# Designing an antibody Fv against a cupin domain protein

The target is an (S)-ureidoglycine aminohydrolase cupin domain-containing protein.

Target sequence: MSQIGIEKGLSLQEAKRRGVFAWPTWECAASIFPWTYDADEECYLLEGRVEVTPEGGEPVSFGAGDYVRFPAGMSCTWRVIEPVRKHYVFR

Starting Fv, with heavy chain (HC) and light chain (LC) each numbered sequentially: VH: EVQLLESGGGLVQPGGSLRLSCAASGFTFSKANMSWVRQAPGKGLEWVSAIYGHRGVIYYADSVKGRFTISRDNSKNTLYLQMNSLRAEDTAVYYCAKNGESPDVMVFWGQGTLVTVSS VL: DIVMTQSPDSLAVSLGERATINCKSSQSLLLKLIDINLLAWYQQKPGQPPKLLIYWASTRFSGVPDRFSGSGSGTDFTLTISSLQAEDVAVYYCQQNRAYPRTFGQGTKVEIK

Predicted starting complex, target first:
Amino acid sequence: MSQIGIEKGLSLQEAKRRGVFAWPTWECAASIFPWTYDADEECYLLEGRVEVTPEGGEPVSFGAGDYVRFPAGMSCTWRVIEPVRKHYVFR
Amino acid sequence: EVQLLESGGGLVQPGGSLRLSCAASGFTFSKANMSWVRQAPGKGLEWVSAIYGHRGVIYYADSVKGRFTISRDNSKNTLYLQMNSLRAEDTAVYYCAKNGESPDVMVFWGQGTLVTVSS
Amino acid sequence: DIVMTQSPDSLAVSLGERATINCKSSQSLLLKLIDINLLAWYQQKPGQPPKLLIYWASTRFSGVPDRFSGSGSGTDFTLTISSLQAEDVAVYYCQQNRAYPRTFGQGTKVEIK
């Protein structure tokens, strides 16, 4: 799969069941930056609003409470609209 | 076990420069969120800077922006603080800290290195 | 910047008695999505680096004696030492992890009466 996967509004109970809150955390201020994924990433956003545009693709938006999967090999542009705080893991 | 050892402190004139080092072991350094915290003699703690393992996101306290640069060398397991345009109010013990993963708070602290900025 | 204000600046407490330290933030430290407060407490004994005691306002860090407890929410937080021991002589700091720059309270010195 070479597409971003989004589960909007993942319940807190399901996030706990997945063990999300033991994963490392990351914060990022409002900004725009390029990124290339060397590995699959899964993350759960605690706060923020983000738009990610894959190279040659359409922008995808997500925010607080969303569970997101990013495929290895994808190059993209991250646009952090509101400061992000997330738990994340690389697969 | 996590170990952090700061070095590079000393006496320096106002306007001078120093580079602090923090040698790290006992954890995967490249993934760790790291911080510098300082404490002026007889005073409280002041957060100085942080660098994230993921994407290398960096933050600074307003009091040091433009003068201090945090960096890391993952091949040497070493965190740095380059301090330029030093002022008397930068006199402090400088601590290196490793943040926890889930509680992203400063869990492990080094012993500190003293920087004295004086004529 | 979120300003952290502790009270009192110092206190003297008899061995075995309760010590109470207050911390107030200029903004809410609540992370609403998961209902946690991003507030930590540190202990710094004379001549030593700080040590983490409490995170998320009320969660004791591993190895911290149960006489230490944290409480509060939003902008008002409390660290309680239920039965003060001689080794608890230290300066205690609250620190917010809600926003950058991270900020500490000014510290509260605890002494034996």

All structures and binding effects here are predicted rather than measured, so they may be mistaken.

## 1. LC R102H

LC Arg102, in CDR-L3, forms a salt bridge with target Glu27 and lies near the like-charged target Arg85. The calculation strongly disfavors histidine here.

LC His102 still hydrogen-bonds to Glu27, but the salt bridge is gone. A shorter, mostly neutral side chain probably loses more in attraction to Glu27 than it saves in repulsion from Arg85.

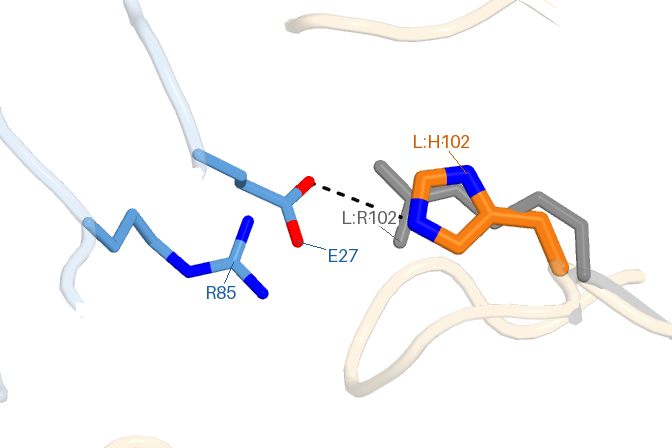
LC R102H, with the old side chain in gray, the new one in orange, and target Glu27 and Arg85 in blue. The close-ups each come from a single predicted structure, whose polar contacts are dashed; a bond that most other predictions lack is treated as absent in the text.

## 2. LC L31D + LC L33F

In CDR-L1, LC Leu31 rests against target Leu46 and Glu47, and LC Leu33 against target Tyr44, Leu46 and Gly65. The double substitution is predicted to diminish binding greatly.

No reliable bound structure emerges. Aspartate may be repelled by Glu47, and phenylalanine may crowd its site, but the effects cannot be separated.

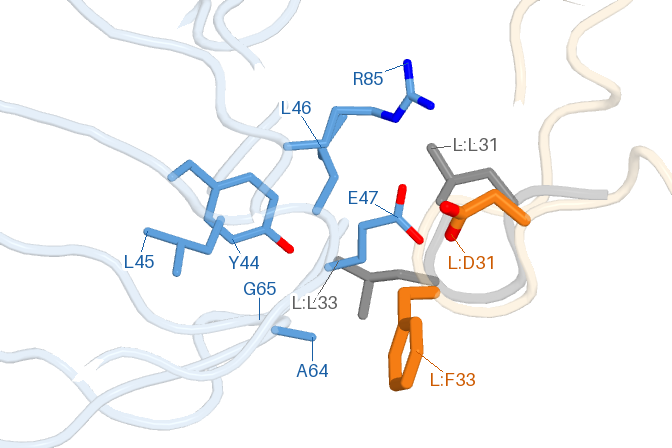
LC L31D + LC L33F, overlaid on the earlier pose beside target Tyr44, Leu46, Glu47 and Gly65.

## 3. HC S102R + LC L31W

HC Ser102, in CDR-H3, hydrogen-bonds to the backbone of target Phe21 and touches target Ala22, while LC Leu31 meets target Leu46 and Glu47. This mutant is heavily disfavored by the calculation.

Its placement on the target is uncertain. Both new side chains are much larger, so crowding at either site is plausible.

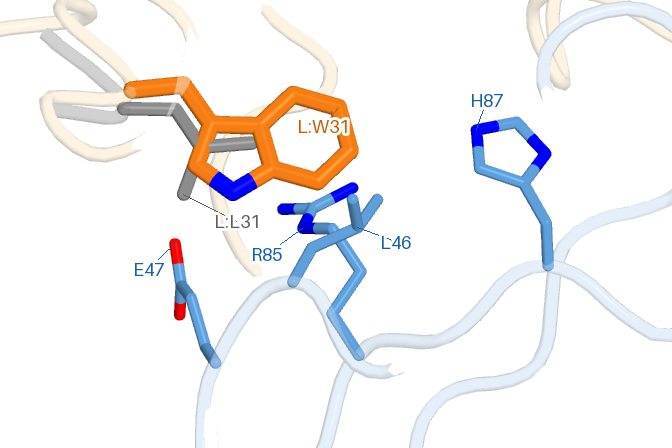
LC L31W near target Leu46, Glu47, Arg85 and His87.

## 4. HC E101S + LC R98W

HC Glu101, in CDR-H3, lies against target Pro24. LC Arg98, in CDR-L3, makes a salt bridge to target Glu47 and a backbone hydrogen bond to target Arg85. Replacing both is predicted to diminish binding sharply.

HC Ser101 still touches Pro24. LC Trp98 keeps the backbone bond but cannot form the salt bridge, and LC Leu33 leaves target Tyr44. The lost charge pair is a likely contributor, though this mutant does not isolate it.

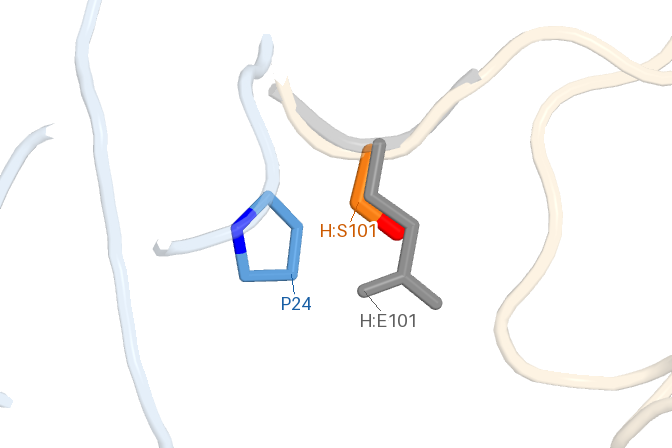
HC E101S beside target Pro24.

## 5. LC L33V

LC Leu33 covers target Tyr44, Leu46 and Gly65. Shortening it to valine is disfavored by the calculation.

LC Val33 retains Tyr44 and Leu46 but trades Gly65 for target Ala64, and HC Glu101 loses touch with target Pro24. Leucine's longer reach may fill this largely nonpolar patch better.

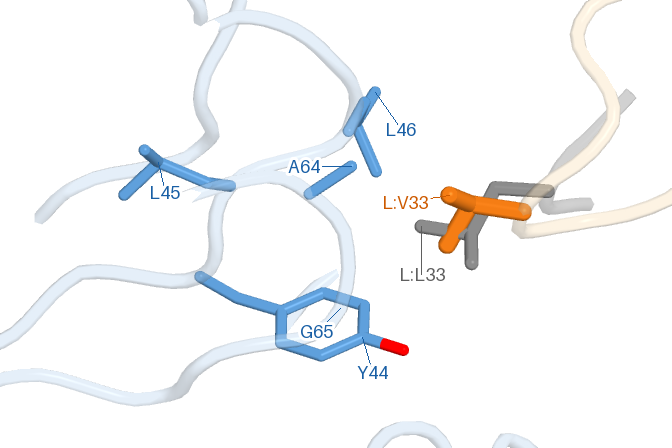
LC L33V with target Tyr44, Leu46, Ala64 and Gly65.

## 6. LC R98H

LC Arg98, the salt-bridge partner of target Glu47, now changes alone. Histidine is predicted to diminish binding.

The backbone hydrogen bond to target Arg85 survives, as it needs no particular side chain, but the salt bridge disappears. Tryptophan shows the same pattern, suggesting that the charge pair matters.

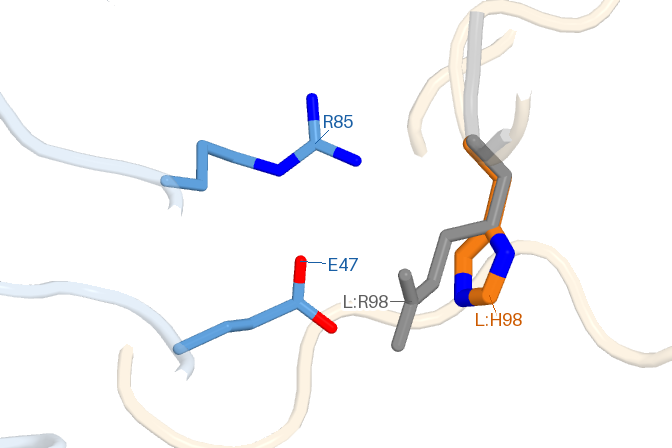
LC R98H with target Glu47 and Arg85.

## 7. LC L31T + LC R98K

Both original residues engage target Glu47, and they also contact target Leu46 and Arg85, respectively. The calculation strongly disfavors the pair of substitutions.

There is no dependable model of the complex to inspect. Lysine preserves the charge but may lack arginine's geometry, while threonine offers less nonpolar surface than leucine. Either could be responsible.

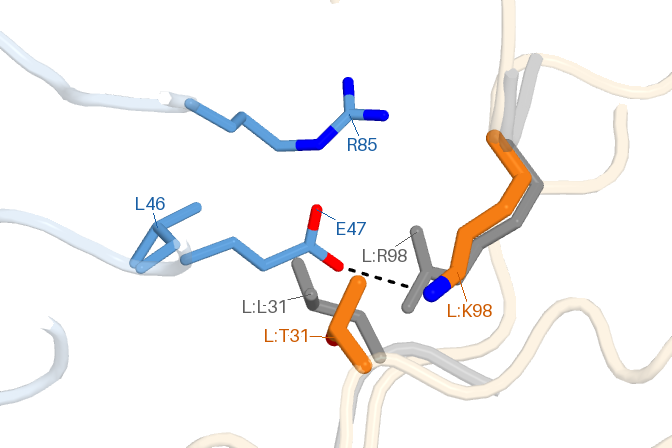
LC L31T + LC R98K near target Leu46, Glu47 and Arg85.

## 8. HC H54Y

HC His54, in CDR-H2, makes a backbone hydrogen bond to target Trp26 and sits among target Trp26, Trp35, Tyr88 and Phe90. Tyrosine is predicted to boost binding, and this mutant becomes the current lead.

HC Tyr54 keeps those contacts, leans on target Lys86, and hydrogen-bonds to target Glu41 and Lys86. In this background, the gain may come from reaching polar partners beyond the aromatic cluster.

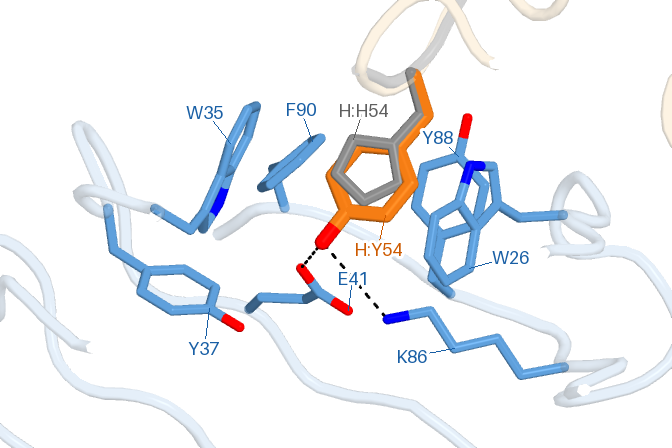
HC H54Y among target Trp26, Trp35, Glu41, Lys86, Tyr88 and Phe90.

## 9. HC P103I

HC Pro103, in CDR-H3, has no persistent contact with the target. The calculation favors isoleucine, which joins HC H54Y in the current lead.

HC Ile103 makes no lasting contact either. However, HC Asp104 gains a salt bridge to target Arg85 and HC Asn33 gains a hydrogen bond to target Thr25, while HC Glu101 leaves target Pro24. Removing proline's backbone constraint probably acts indirectly, letting the loop settle differently.

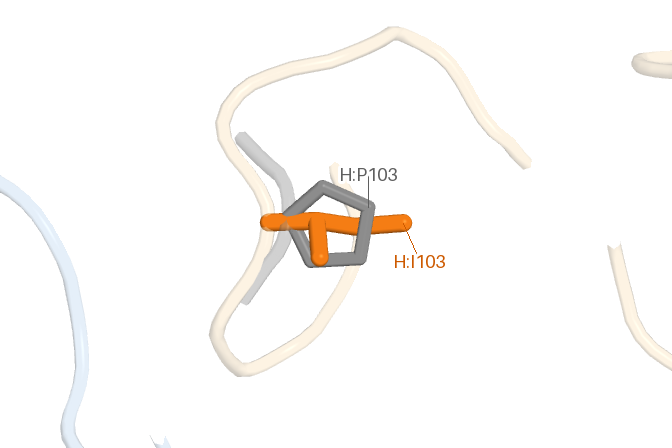
HC P103I, with no target residue close enough to be drawn.

## 10. HC V57T + LC L38Y

HC Val57, in CDR-H2, rests on target Trp26 and Cys28, whereas LC Leu38, in CDR-L1, only grazes target Arg85. Together the substitutions are predicted to boost binding, and both enter the current lead.

HC Thr57, similar to valine in shape but bearing a hydroxyl, stays against Trp26 and hydrogen-bonds to it. The larger LC Tyr38 lies against Arg85. Other contacts shift too: HC Tyr52 gains target Thr25, and HC Tyr54 loses target Trp35. Either substitution, or both, could supply the benefit.

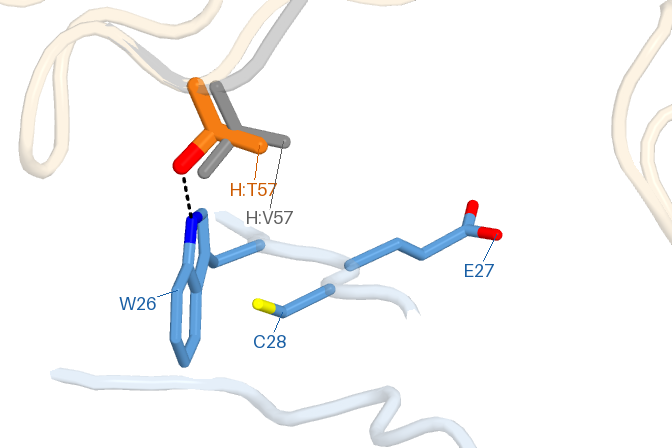
HC V57T beside target Trp26, Glu27 and Cys28.

## 11. HC T57A + LC I34F

HC Thr57 hydrogen-bonds to target Trp26, and LC Ile34, in CDR-L1, nestles among target Leu12, Phe21 and Leu46. This combination is strongly disfavored by the calculation.

HC Ala57 scarcely reaches the target, and LC Phe34 exchanges Phe21 for target Tyr44. HC Ser102 loses its bond to Phe21, and LC Leu33 comes away from target Leu46 and Ala64. The bulky ring may displace its neighbors, and alanine's lost contacts may also be costly.

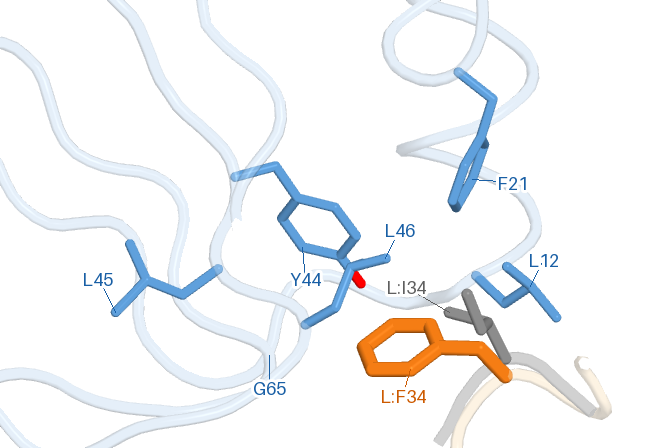
LC I34F among target Leu12, Phe21, Tyr44 and Leu46.

## 12. HC N33L

HC Asn33, in CDR-H1, hydrogen-bonds to the backbone and side chain of target Thr25. Leucine leaves predicted binding about the same, so the current lead stands.

HC Leu33 makes no stable contact, and HC Tyr52 disengages from target Thr25 and Glu27. Meanwhile HC Arg55 picks up target Trp26, Tyr37 and Trp78, which may compensate.

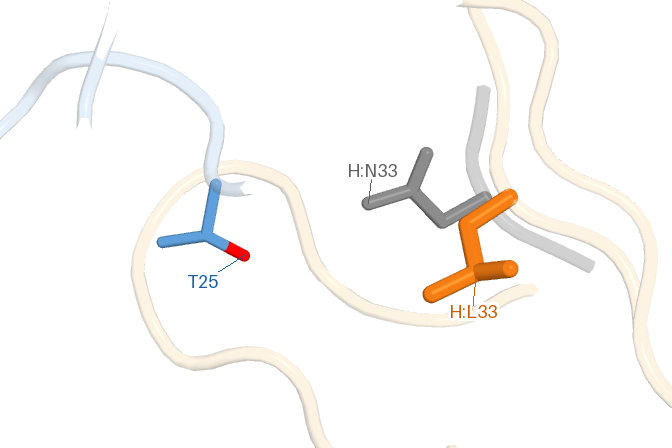
HC N33L beside target Thr25.

## 13. HC Y54H

HC Tyr54 touches target Trp26, Tyr88 and Phe90 and hydrogen-bonds to target Glu41 and Lys86. The calculation is essentially indifferent to restoring histidine, and tyrosine stays.

HC His54 loses Glu41 but keeps the aromatic contacts and a bond to Lys86, while HC Arg55 gains target Trp26, Tyr37 and Trp78. Tyrosine's earlier advantage appears to depend on the surrounding sequence, which has since changed.

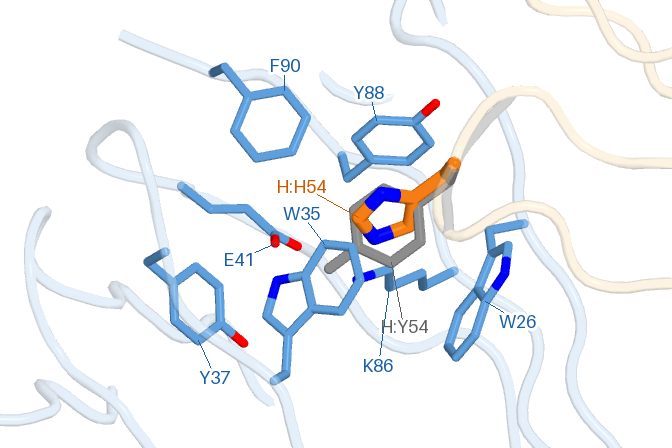
HC Y54H with target Trp26, Glu41, Lys86, Tyr88 and Phe90.

## 14. HC T57P

HC Thr57 both lies against target Trp26 and hydrogen-bonds to it. Proline is predicted to diminish binding.

HC Pro57 touches target Trp26 and Cys28 without the hydrogen bond. HC Tyr52 also loses target Thr25, and HC Tyr54 loses target Lys86. The missing hydroxyl and a more constrained CDR-H2 are both plausible causes.

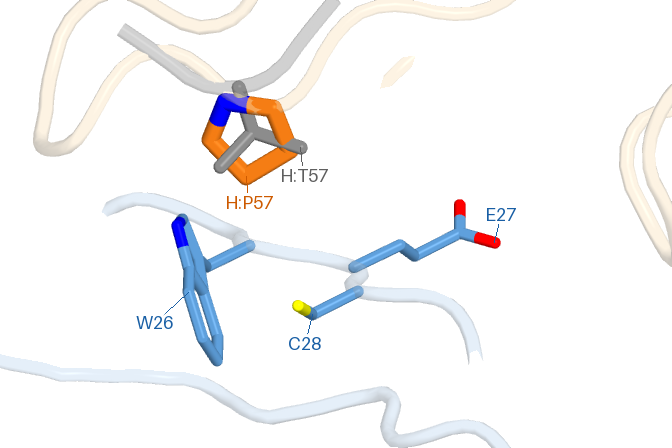
HC T57P near target Trp26, Glu27 and Cys28.

## 15. HC Y54G

Glycine removes the side chain with which HC Tyr54 reaches the target's aromatic cluster, Glu41 and Lys86. Predicted binding is roughly unchanged, and the current lead is retained.

HC Gly54 has no consistent contact, and the Fv shifts on the target. HC Tyr52 moves from target Thr25 and Trp26 to Pro24, HC Asn33 bonds to the backbone of target Ala22, and HC Arg55 meets target Ala39. This alternative arrangement may offset the loss.

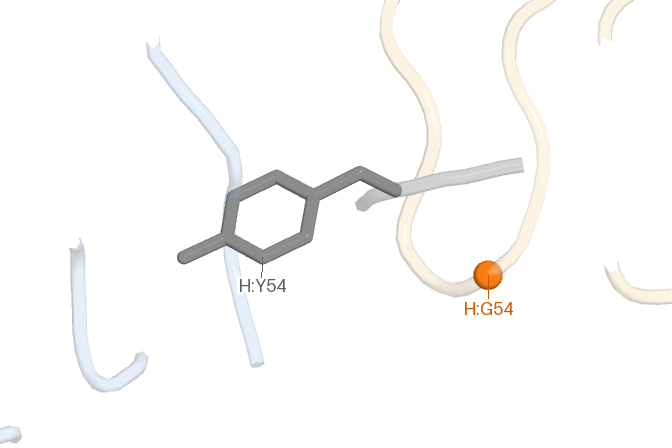
HC Y54G, with the earlier binder overlaid on the new pose and no target residue near enough to be drawn.

## 16. HC Y54H + LC N97D

HC Tyr54 spans the target's aromatic cluster, Glu41 and Lys86, while LC Asn97, in CDR-L3, makes a backbone hydrogen bond to target Arg85. The calculation neither favors nor disfavors this mutant appreciably, and it is not carried forward.

HC His54 contacts the aromatic residues but neither Glu41 nor Lys86. LC Asp97 keeps the backbone bond without forming a salt bridge to Arg85, which may be why the added charge brings no evident gain.

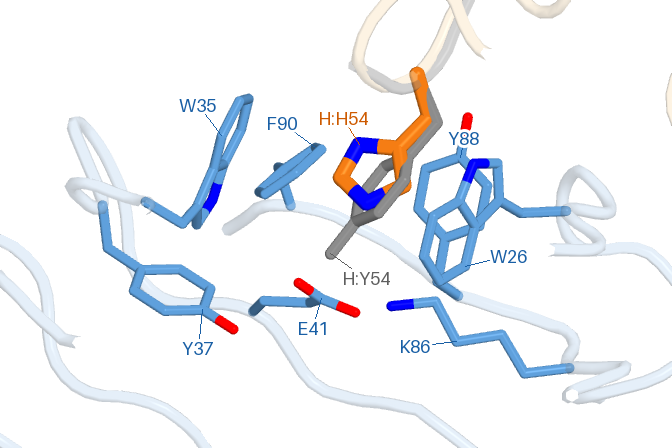
HC Y54H among target Trp26, Trp35, Tyr88 and Phe90.

## The final design and what the target asks of a binder

The best design is mutant 10, carrying HC H54Y + HC V57T + HC P103I + LC L38Y. It is predicted to bind far better than the starting Fv, and its interface is modelled with confidence.

Final sequence: VH: EVQLLESGGGLVQPGGSLRLSCAASGFTFSKANMSWVRQAPGKGLEWVSAIYGYRGTIYYADSVKGRFTISRDNSKNTLYLQMNSLRAEDTAVYYCAKNGESIDVMVFWGQGTLVTVSS VL: DIVMTQSPDSLAVSLGERATINCKSSQSLLLKLIDINYLAWYQQKPGQPPKLLIYWASTRFSGVPDRFSGSGSGTDFTLTISSLQAEDVAVYYCQQNRAYPRTFGQGTKVEIK

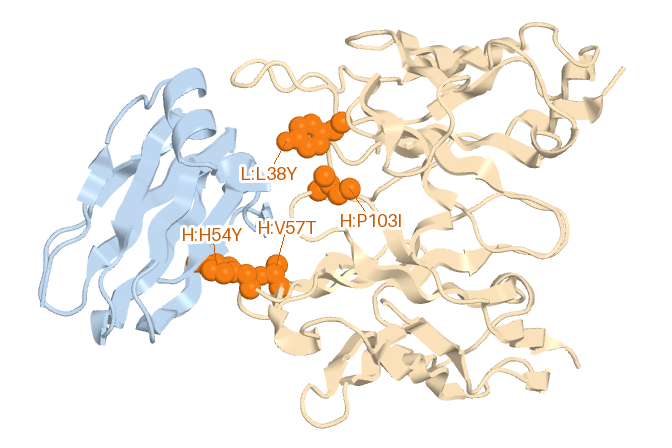
The final complex, with the target in pale blue, the binder in pale orange, and side chains that differ from the start as orange spheres.

The predictions favor arginine at LC 98 and LC 102, facing target Glu47 and Glu27, and histidine is a poor replacement at either. Around target Leu46, they favor the aliphatic set of LC Leu31, Leu33 and Ile34. Shortening LC Leu33 is disfavored. So are mutants that put aromatic or polar residues into this set, or arginine in place of the small HC Ser102, although that evidence comes only from paired substitutions.

Along target Thr25 to Ala29, CDR-H2 carries the modelled interface through aromatic HC Tyr52 and Tyr59 and the small hydrogen-bonding HC Thr57. Proline is best avoided at HC 57, and possibly alanine too. Near target Arg85, the favored design has an aromatic LC Tyr38, whose benefit is not separated from that of HC Thr57, and an acidic HC Asp104, whose salt bridge appears once isoleucine replaces HC Pro103.

HC 33 and HC 54 are more tolerant in the final background, apparently because other contacts can rearrange. The predictions therefore favor preserving the light chain's salt bridges and aliphatic packing, while leaving more freedom at these heavy-chain positions.